The target is a DUF59 domain-containing protein from a Geodermatophilaceae bacterium.

Target sequence: MTKPATLDEARNAKPALLAALAGDARVNGVGLGYDPAAGYLLKVNVTVPEAADVVPAVVAGVPVRTEVVGTIRPQ

Starting nanobody, numbered sequentially along the chain: QVQLQESGGGLVQPGGSLRLSCAASGSISSILFFGWYRQPPGKQREWVATILKNGNTYYADSVKGRFAISRDNAKNTVYLQMNDLKPEDTAVYYCNADLKYSDSWGQGTQVTVSS

The predicted pose of the binder on its target:
């Protein structure tokens, strides 16, 4: 089994992932996440499903998950 | 599938310079980006710099203006030029290559900045 990533490992990997995704307007943000099986991980919020193709599945040994999110504004 | 070997570390006085090298072999065309990380004594590994496939570079605030990451595609080698070195730059420096579904680490090279 792969060892779960620690909180500090995920925090250290976040700037590298932000750098890798810099300039892609379809990426809304990068945050920390947790999964009981994988441990700490990075979550990438994208505006369209196609943007997942440019998101790595791992950065500096830390799992990366992609989530499609929309912008909701009150009318 | 990607192997990385760092070199160029050593002992240097404050204000001095070093150039680290990271030679890559294996599935080099699959590499999305390279990074340099460092682990100071008794501390956690921290991000230093990243270079993307398109050549764009990014740096941690603590090294901006002093360090420069670059690559030589003909030699499959990534460099970290370190200038104006300070005692807080003392660490083992690691090269990392990130692919779509995996990454690879070098074994590290020691940099010591001491008077």
């Amino acid at each position: 089994m792969t060892k779960p990533a620690t909180l500090d490992e995920a925090r250290n990997a976040k700037p590298a992932l932000l750098a890798a995704l810099a300039g892609d307007a379809r990426v809304n943000g990068v945050g920390l996440g947790y999964d009981p099986a994988a441990g700490y991980l990075l979550k990438v919020n994208v505006t369209v499903p196609e943007a997942a193709d440019v998101v790595p599945a791992v950065v500096a040994g830390v799992p990366v998950r992609t989530e499609v999110v929309g912008t909701i504004r009150p009318q | 599938q990607v192997q990385l070997q760092e070199s160029g570390g050593g002992l240097v006085q404050p204000g001095g310079s070093l150039r680290l090298s990271c030679a890559a072999s294996g599935s080099i065309s699959s590499i999305l980006f390279f990074g340099w990380y460092r682990q100071p004594p008794g501390k956690q590994r921290e991000w230093v710099a990243t270079i993307l496939k398109n050549g764009n570079t990014y740096y941690a605030d603590s090294v901006k203006g002093r360090f420069a990451i670059s690559r030589d595609n003909a030699k499959n080698t990534v460099y970290l030029q370190m200038n104006d070195l300070k005692p807080e730059d003392t660490a083992v420096y690691y090269c990392n290559a990130d692919l779509k579904y995996s990454d690879s680490w070098g074994q590290g090279t020691q940099v010591t900045v001491s008077s």

All structures and binding effects here are computational predictions, not experimental measurements.

## Position 103

Does changing the binder's Asp103 to Glu, in CDR3, make it bind more tightly or more loosely than the starting design?

Prediction: More tightly. Both acids hydrogen-bond to the backbone of target Ala60 and Gly61 and rest against Ala60, but Glu also lies along Val58 and Val59. Its extra methylene probably adds hydrophobic contact while preserving the polar anchor, though contacts elsewhere shift too. This variant becomes the running best.

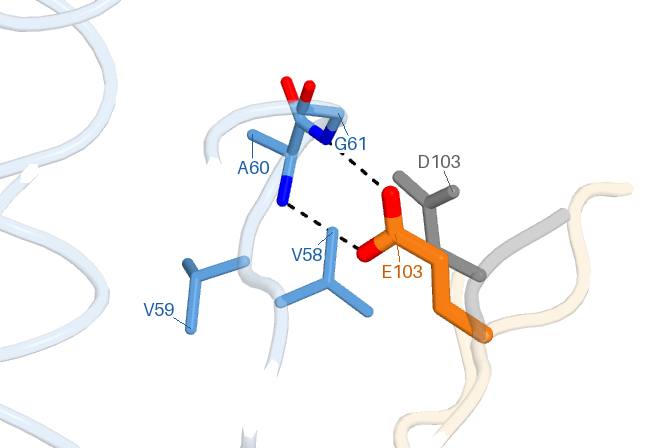
Asp103 to Glu beside target Val58, Val59, Ala60 and Gly61, with the old side chain gray, the new one orange and the target blue. Dashes in these pictures mark polar contacts in a single prediction; the text counts only contacts that most of the models share.

## Position 56

Imagine the running best with Asn56 to Arg in CDR2. How would its affinity compare?

Prediction: Roughly unchanged. Neither side chain holds a steady contact with the target, so the added length and charge seem to have nothing to act on. Asn stays.

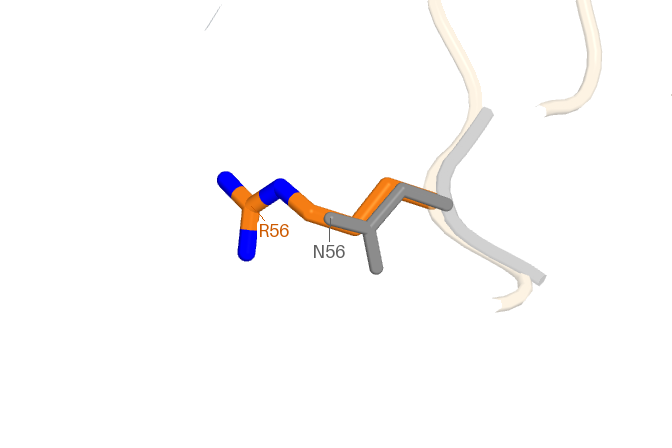
Asn56 to Arg, with no target residue close enough to draw.

## Positions 58, 98 and 103

Are Tyr58 to Phe, Asp98 to Pro and Glu103 to Gln together expected to increase affinity?

Prediction: No, a large decrease. In the running best, the binder's Tyr58 covers target Ala19 and Ala22, Asp98 grazes Val58 and Val59, and Glu103 anchors CDR3. The variant has no reliable bound structure. Proline might distort CDR3, but no single substitution can be blamed, and all are dropped.

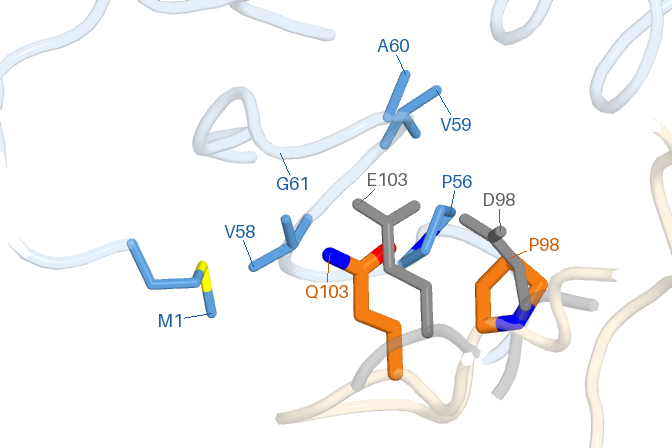
Glu103 to Gln and Asp98 to Pro, with target Pro56 and Val58 through Gly61.

## Position 52

Does Leu52 to Asn, in CDR2, tighten or loosen binding?

Prediction: Neither. Asn keeps Leu's contact with target Ala20 and adds a hydrogen bond to the backbone of Ala22. That bond may merely offset the loss of hydrophobic surface. Leu stays.

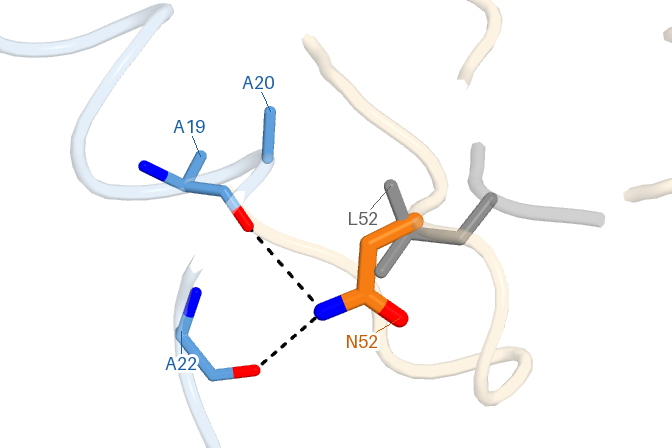
Leu52 to Asn, with target Ala19, Ala20 and Ala22.

## Position 58

Suppose the only change is Tyr58 to Glu, in CDR2. What happens to affinity?

Prediction: It falls sharply. Tyr lies against target Ala19 and Ala22, while the Glu variant cannot be placed on the target with confidence. A plausible reason is that alanine methyl groups offer a carboxylate nothing in return for the water it sheds. Tyr stays.

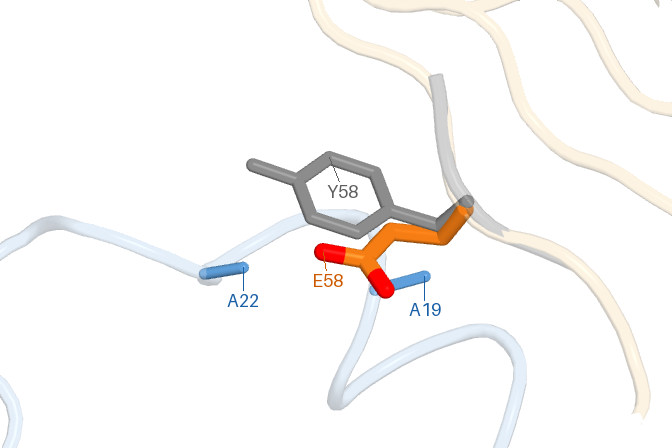
Tyr58 to Glu, laid onto the earlier design's pose, with target Ala19 and Ala22.

## Position 98

Should Asp98 to Val, in CDR3, increase affinity?

Prediction: Yes. Asp only brushes target Val58 and Val59, whereas Val settles against Pro56. Trading a charge for a compact hydrophobic group likely suits this nonpolar loop. Val98 joins Glu103 in the running best.

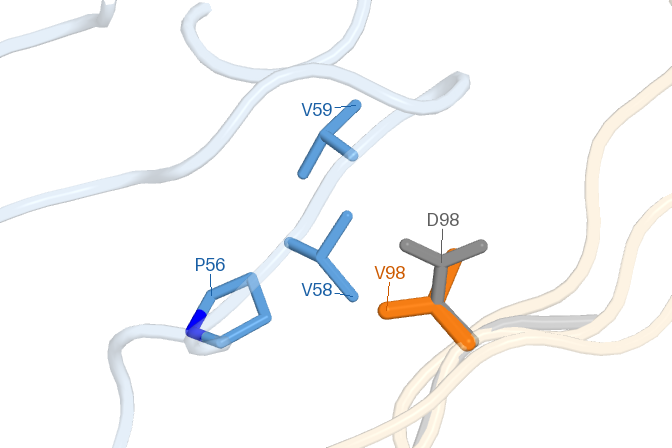
Asp98 to Val, with target Pro56, Val58 and Val59.

## Positions 34, 52 and 56

With Phe34 to Met, Leu52 to Asn and Asn56 to Arg, is binding tighter or looser?

Prediction: About the same. Binder position 34, in CDR1, has no lasting target contact either way. Asn52 meets target Ala20 as Leu did, this time without a hydrogen bond, and Arg56 just reaches Ala22 and Gly23. The interface changes little, and none of these is kept.

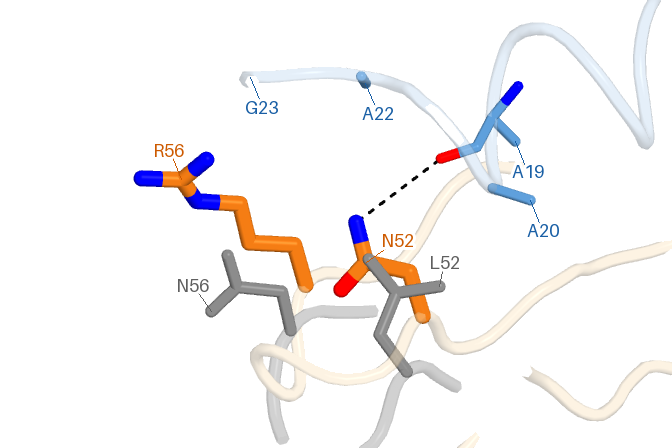
Leu52 to Asn and Asn56 to Arg, with target Ala19, Ala20, Ala22 and Gly23.

## Position 98 again

Picture the running best with Val98 to Leu. How does its affinity compare?

Prediction: Much lower. Leu keeps the contact with target Pro56 and adds Val59, so the contacts alone do not explain the loss. Perhaps the longer side chain crowds the site, or Val's branching near the backbone better supports CDR3. Val stays.

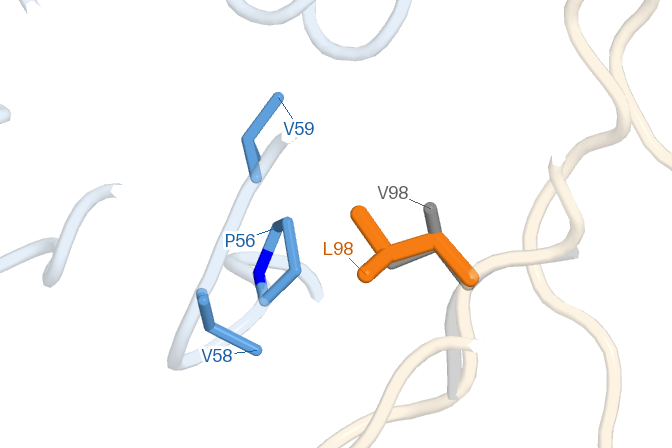
Val98 to Leu, with target Pro56, Val58 and Val59.

## Position 56 again

With Val98 now in the binder, is Asn56 to Arg expected to increase affinity?

Prediction: No, little change. Asn has no steady partner and Arg only skims target Gly23, apparently too lightly to matter. Asn stays.

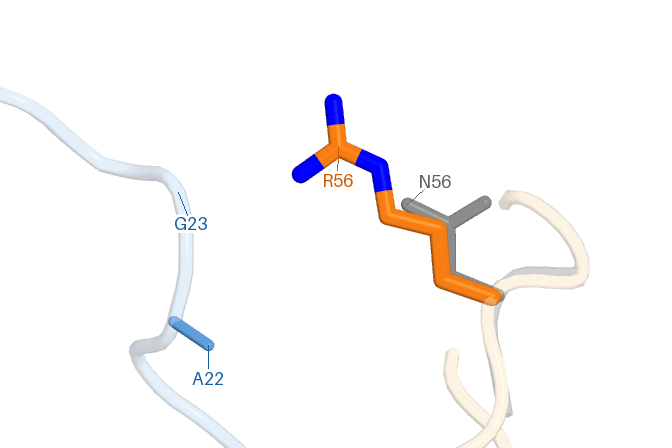
Asn56 to Arg, with target Ala22 and Gly23.

## Positions 50, 100 and 101

Do Thr50 to Leu, Lys100 to Phe and Tyr101 to Val together tighten or loosen binding?

Prediction: They loosen it. In CDR2, Leu50 presses on target Ala19 and Ala20, where Thr only grazed the helix. In CDR3, position 101 remains marginal. Phe100 touches target Asp53 and Val55 and keeps the backbone pairing with Ala57, but lacks Lys's hydrogen bonds to the backbone of Ala52 and Val55. That loss is a plausible cause, though it is not isolated. The variant is set aside.

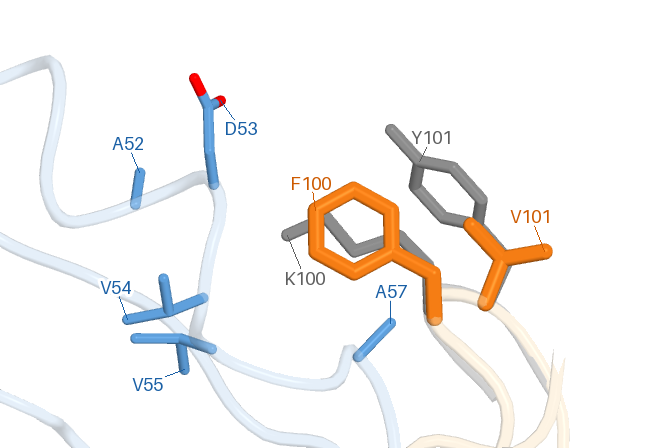
Lys100 to Phe and Tyr101 to Val, with target Ala52 through Val55 and Ala57.

## Position 58 again

Imagine changing only Tyr58 to Gly. How would affinity compare?

Prediction: Comparable. The ring's contacts with target Ala19 and Ala22 shrink to a faint touch on Ala19. The ring therefore seems dispensable, which suggests that Glu's penalty came from what it introduced. The running best keeps Tyr.

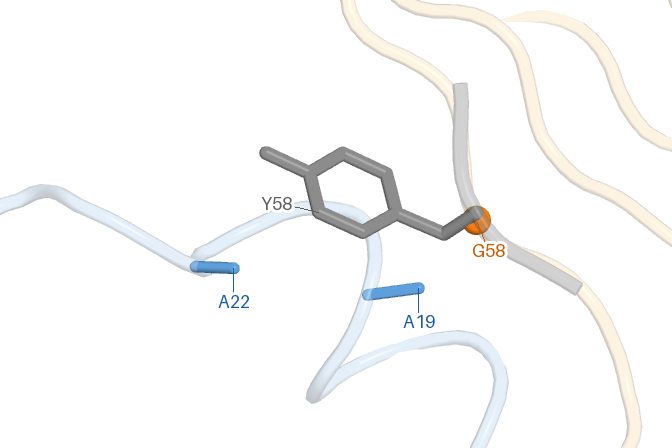
Tyr58 to Gly, with target Ala19 and Ala22.

## Positions 52, 56 and 58

Should Leu52 to Asn, Asn56 to Arg and Tyr58 to Gly together increase affinity?

Prediction: Yes. Asn52 adds a hydrogen bond to the backbone of target Ala20, and Arg56 now lies against Ala22 and Gly23, while Gly58 hardly meets Ala19. The binder's Thr50 also gains contact with Ala20, and its Trp47 regains a backbone hydrogen bond with Asn12.

Each substitution was neutral alone, so the benefit appears cooperative: removing the ring may let CDR2 settle closer and give Arg room. All three enter the running best.

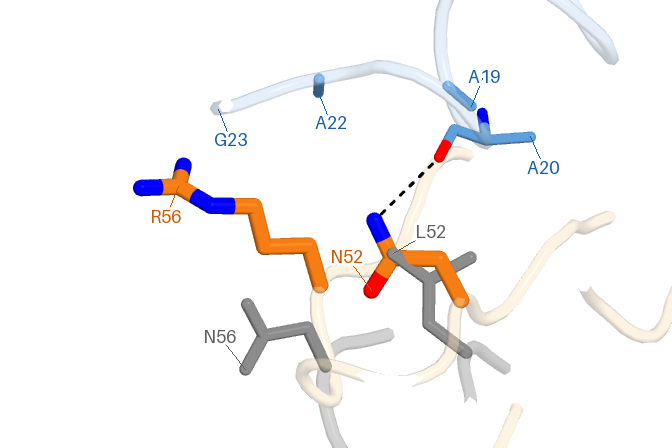
Leu52 to Asn and Asn56 to Arg, with target Ala19, Ala20, Ala22 and Gly23.

## Position 33

Does Phe33 to Asp, in CDR1, make binding tighter or looser?

Prediction: Far looser. Phe bridges Ala20 on the target's helix and Pro56 on its loop. Asp reaches only Ala20, and the binder's Trp47 loses its bond to Asn12. A short, charged side chain probably cannot fill this hydrophobic gap. Phe stays.

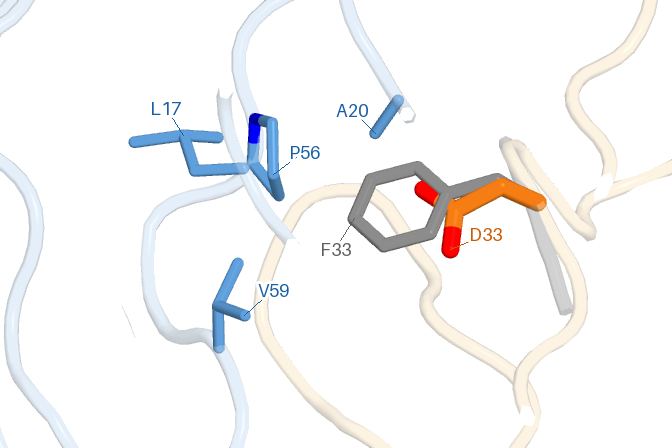
Phe33 to Asp, with target Leu17, Ala20, Pro56 and Val59.

## Position 102

Take the running best with Ser102 to Leu, in CDR3. How does its affinity compare?

Prediction: Roughly unchanged. Both residues merely brush target Val58, so the added bulk seems to go unused. A new hydrogen bond from the binder's Arg45 to the backbone of target Ala60 brings no clear benefit. Ser stays.

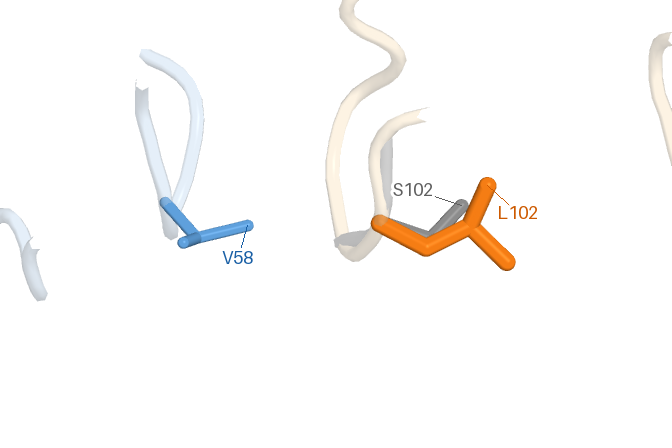
Ser102 to Leu, with target Val58.

## Positions 33, 52 and 101

Are Phe33 to Trp, Asn52 to Tyr and Tyr101 to His expected to increase affinity?

Prediction: No, a decrease. Trp33 adds target Leu17 and Val59 to Phe's contacts, Tyr52 hydrogen-bonds to the backbone of Ala16 instead of Ala20, and His101 remains peripheral. Meanwhile the binder's Thr50 loses Ala19 and Ala20, and Arg56 leaves Ala22 for the backbone of Ala19. The larger rings may displace CDR2, but their effects cannot be separated. None is kept.

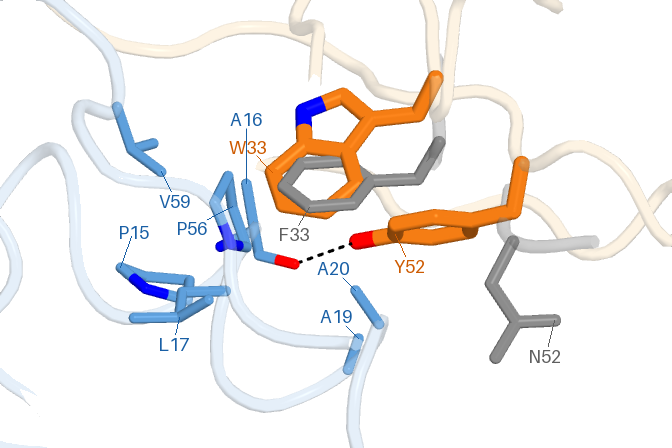
Phe33 to Trp and Asn52 to Tyr, with target Ala16, Leu17, Ala19, Ala20, Pro56 and Val59.

## Another residue at position 56

Does Arg56 to His tighten or loosen binding?

Prediction: Neither. His still rests on target Ala22 and trades the Gly23 contact for a hydrogen bond to Ala22's backbone. The even exchange suggests that a full positive charge is unnecessary here. Arg stays.

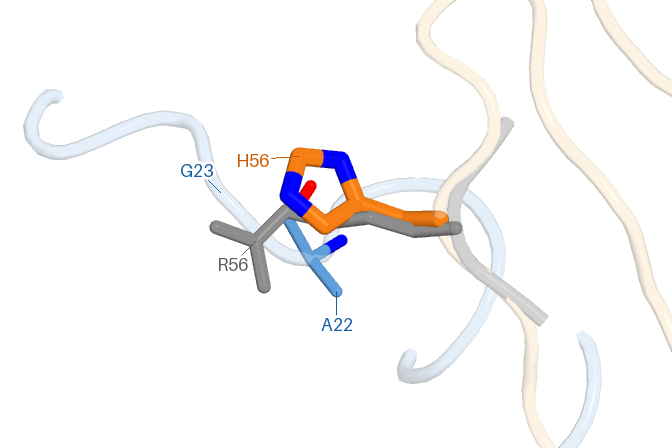
Arg56 to His, with target Ala22 and Gly23.

## Positions 56, 100 and 103

Imagine combining Arg56 to Thr, Lys100 to His and Glu103 to Trp. How would affinity compare?

Prediction: Much lower. Thr56 loses target Gly23, and His100 loses the hydrogen bond to Ala52. Trp103 still covers target Val58 through Ala60, but bonds to the backbone of Val58 instead of Ala60 and Gly61, and the binder's Trp105 comes off Ala60. Disturbing both CDR3 anchors may explain the drop, though no substitution is isolated. The variant is discarded.

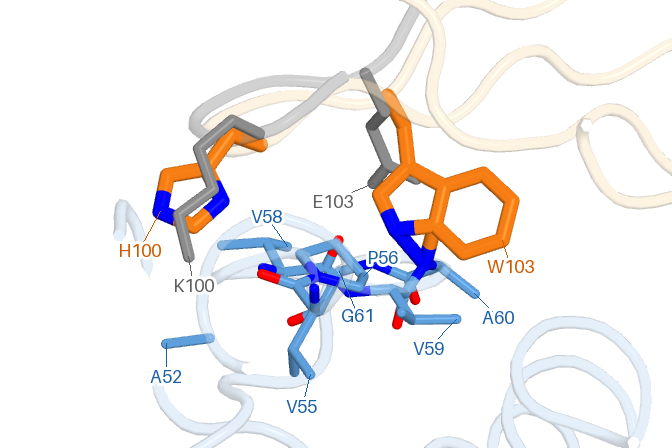
Lys100 to His and Glu103 to Trp, with target Ala52, Val55, Pro56 and Val58 through Gly61.

## What the predictions favor

The overall best carries Leu52 to Asn, Asn56 to Arg, Tyr58 to Gly, Asp98 to Val and Asp103 to Glu, and is predicted to bind far better than the starting design.

Its sequence: QVQLQESGGGLVQPGGSLRLSCAASGSISSILFFGWYRQPPGKQREWVATINKNGRTGYADSVKGRFAISRDNAKNTVYLQMNDLKPEDTAVYYCNAVLKYSESWGQGTQVTVSS

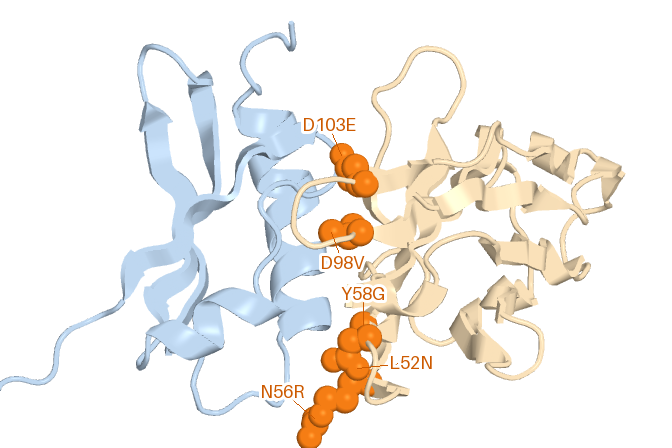
The final complex, with the target pale blue, the binder pale orange and the side chains that differ from the start as orange spheres.

This target offers mostly small hydrophobic side chains and exposed backbone. The predictions favor covering the former with well-fitted groups: binder Phe33 across target Ala20 and Pro56, and compact Val98 against Pro56. The binder's framework helps, with Trp47 on the helix and Tyr37 and Trp105 on Ala60.

For the target's backbone, they favor long polar side chains: binder Glu103 reaching Ala60 and Gly61, and Lys100 reaching Ala52 and Val55, although Lys100 was never changed alone. In CDR2, they favor Asn52 and Gly58 together with Arg or His at position 56.

They argue against acids at binder positions 33, 58 and 98, and against enlarging Val98 to Leu. Combinations putting larger rings at 33 and 52, or aromatics in place of the CDR3 anchors, also fare worse, while changes at 34 and 102 show no predicted benefit.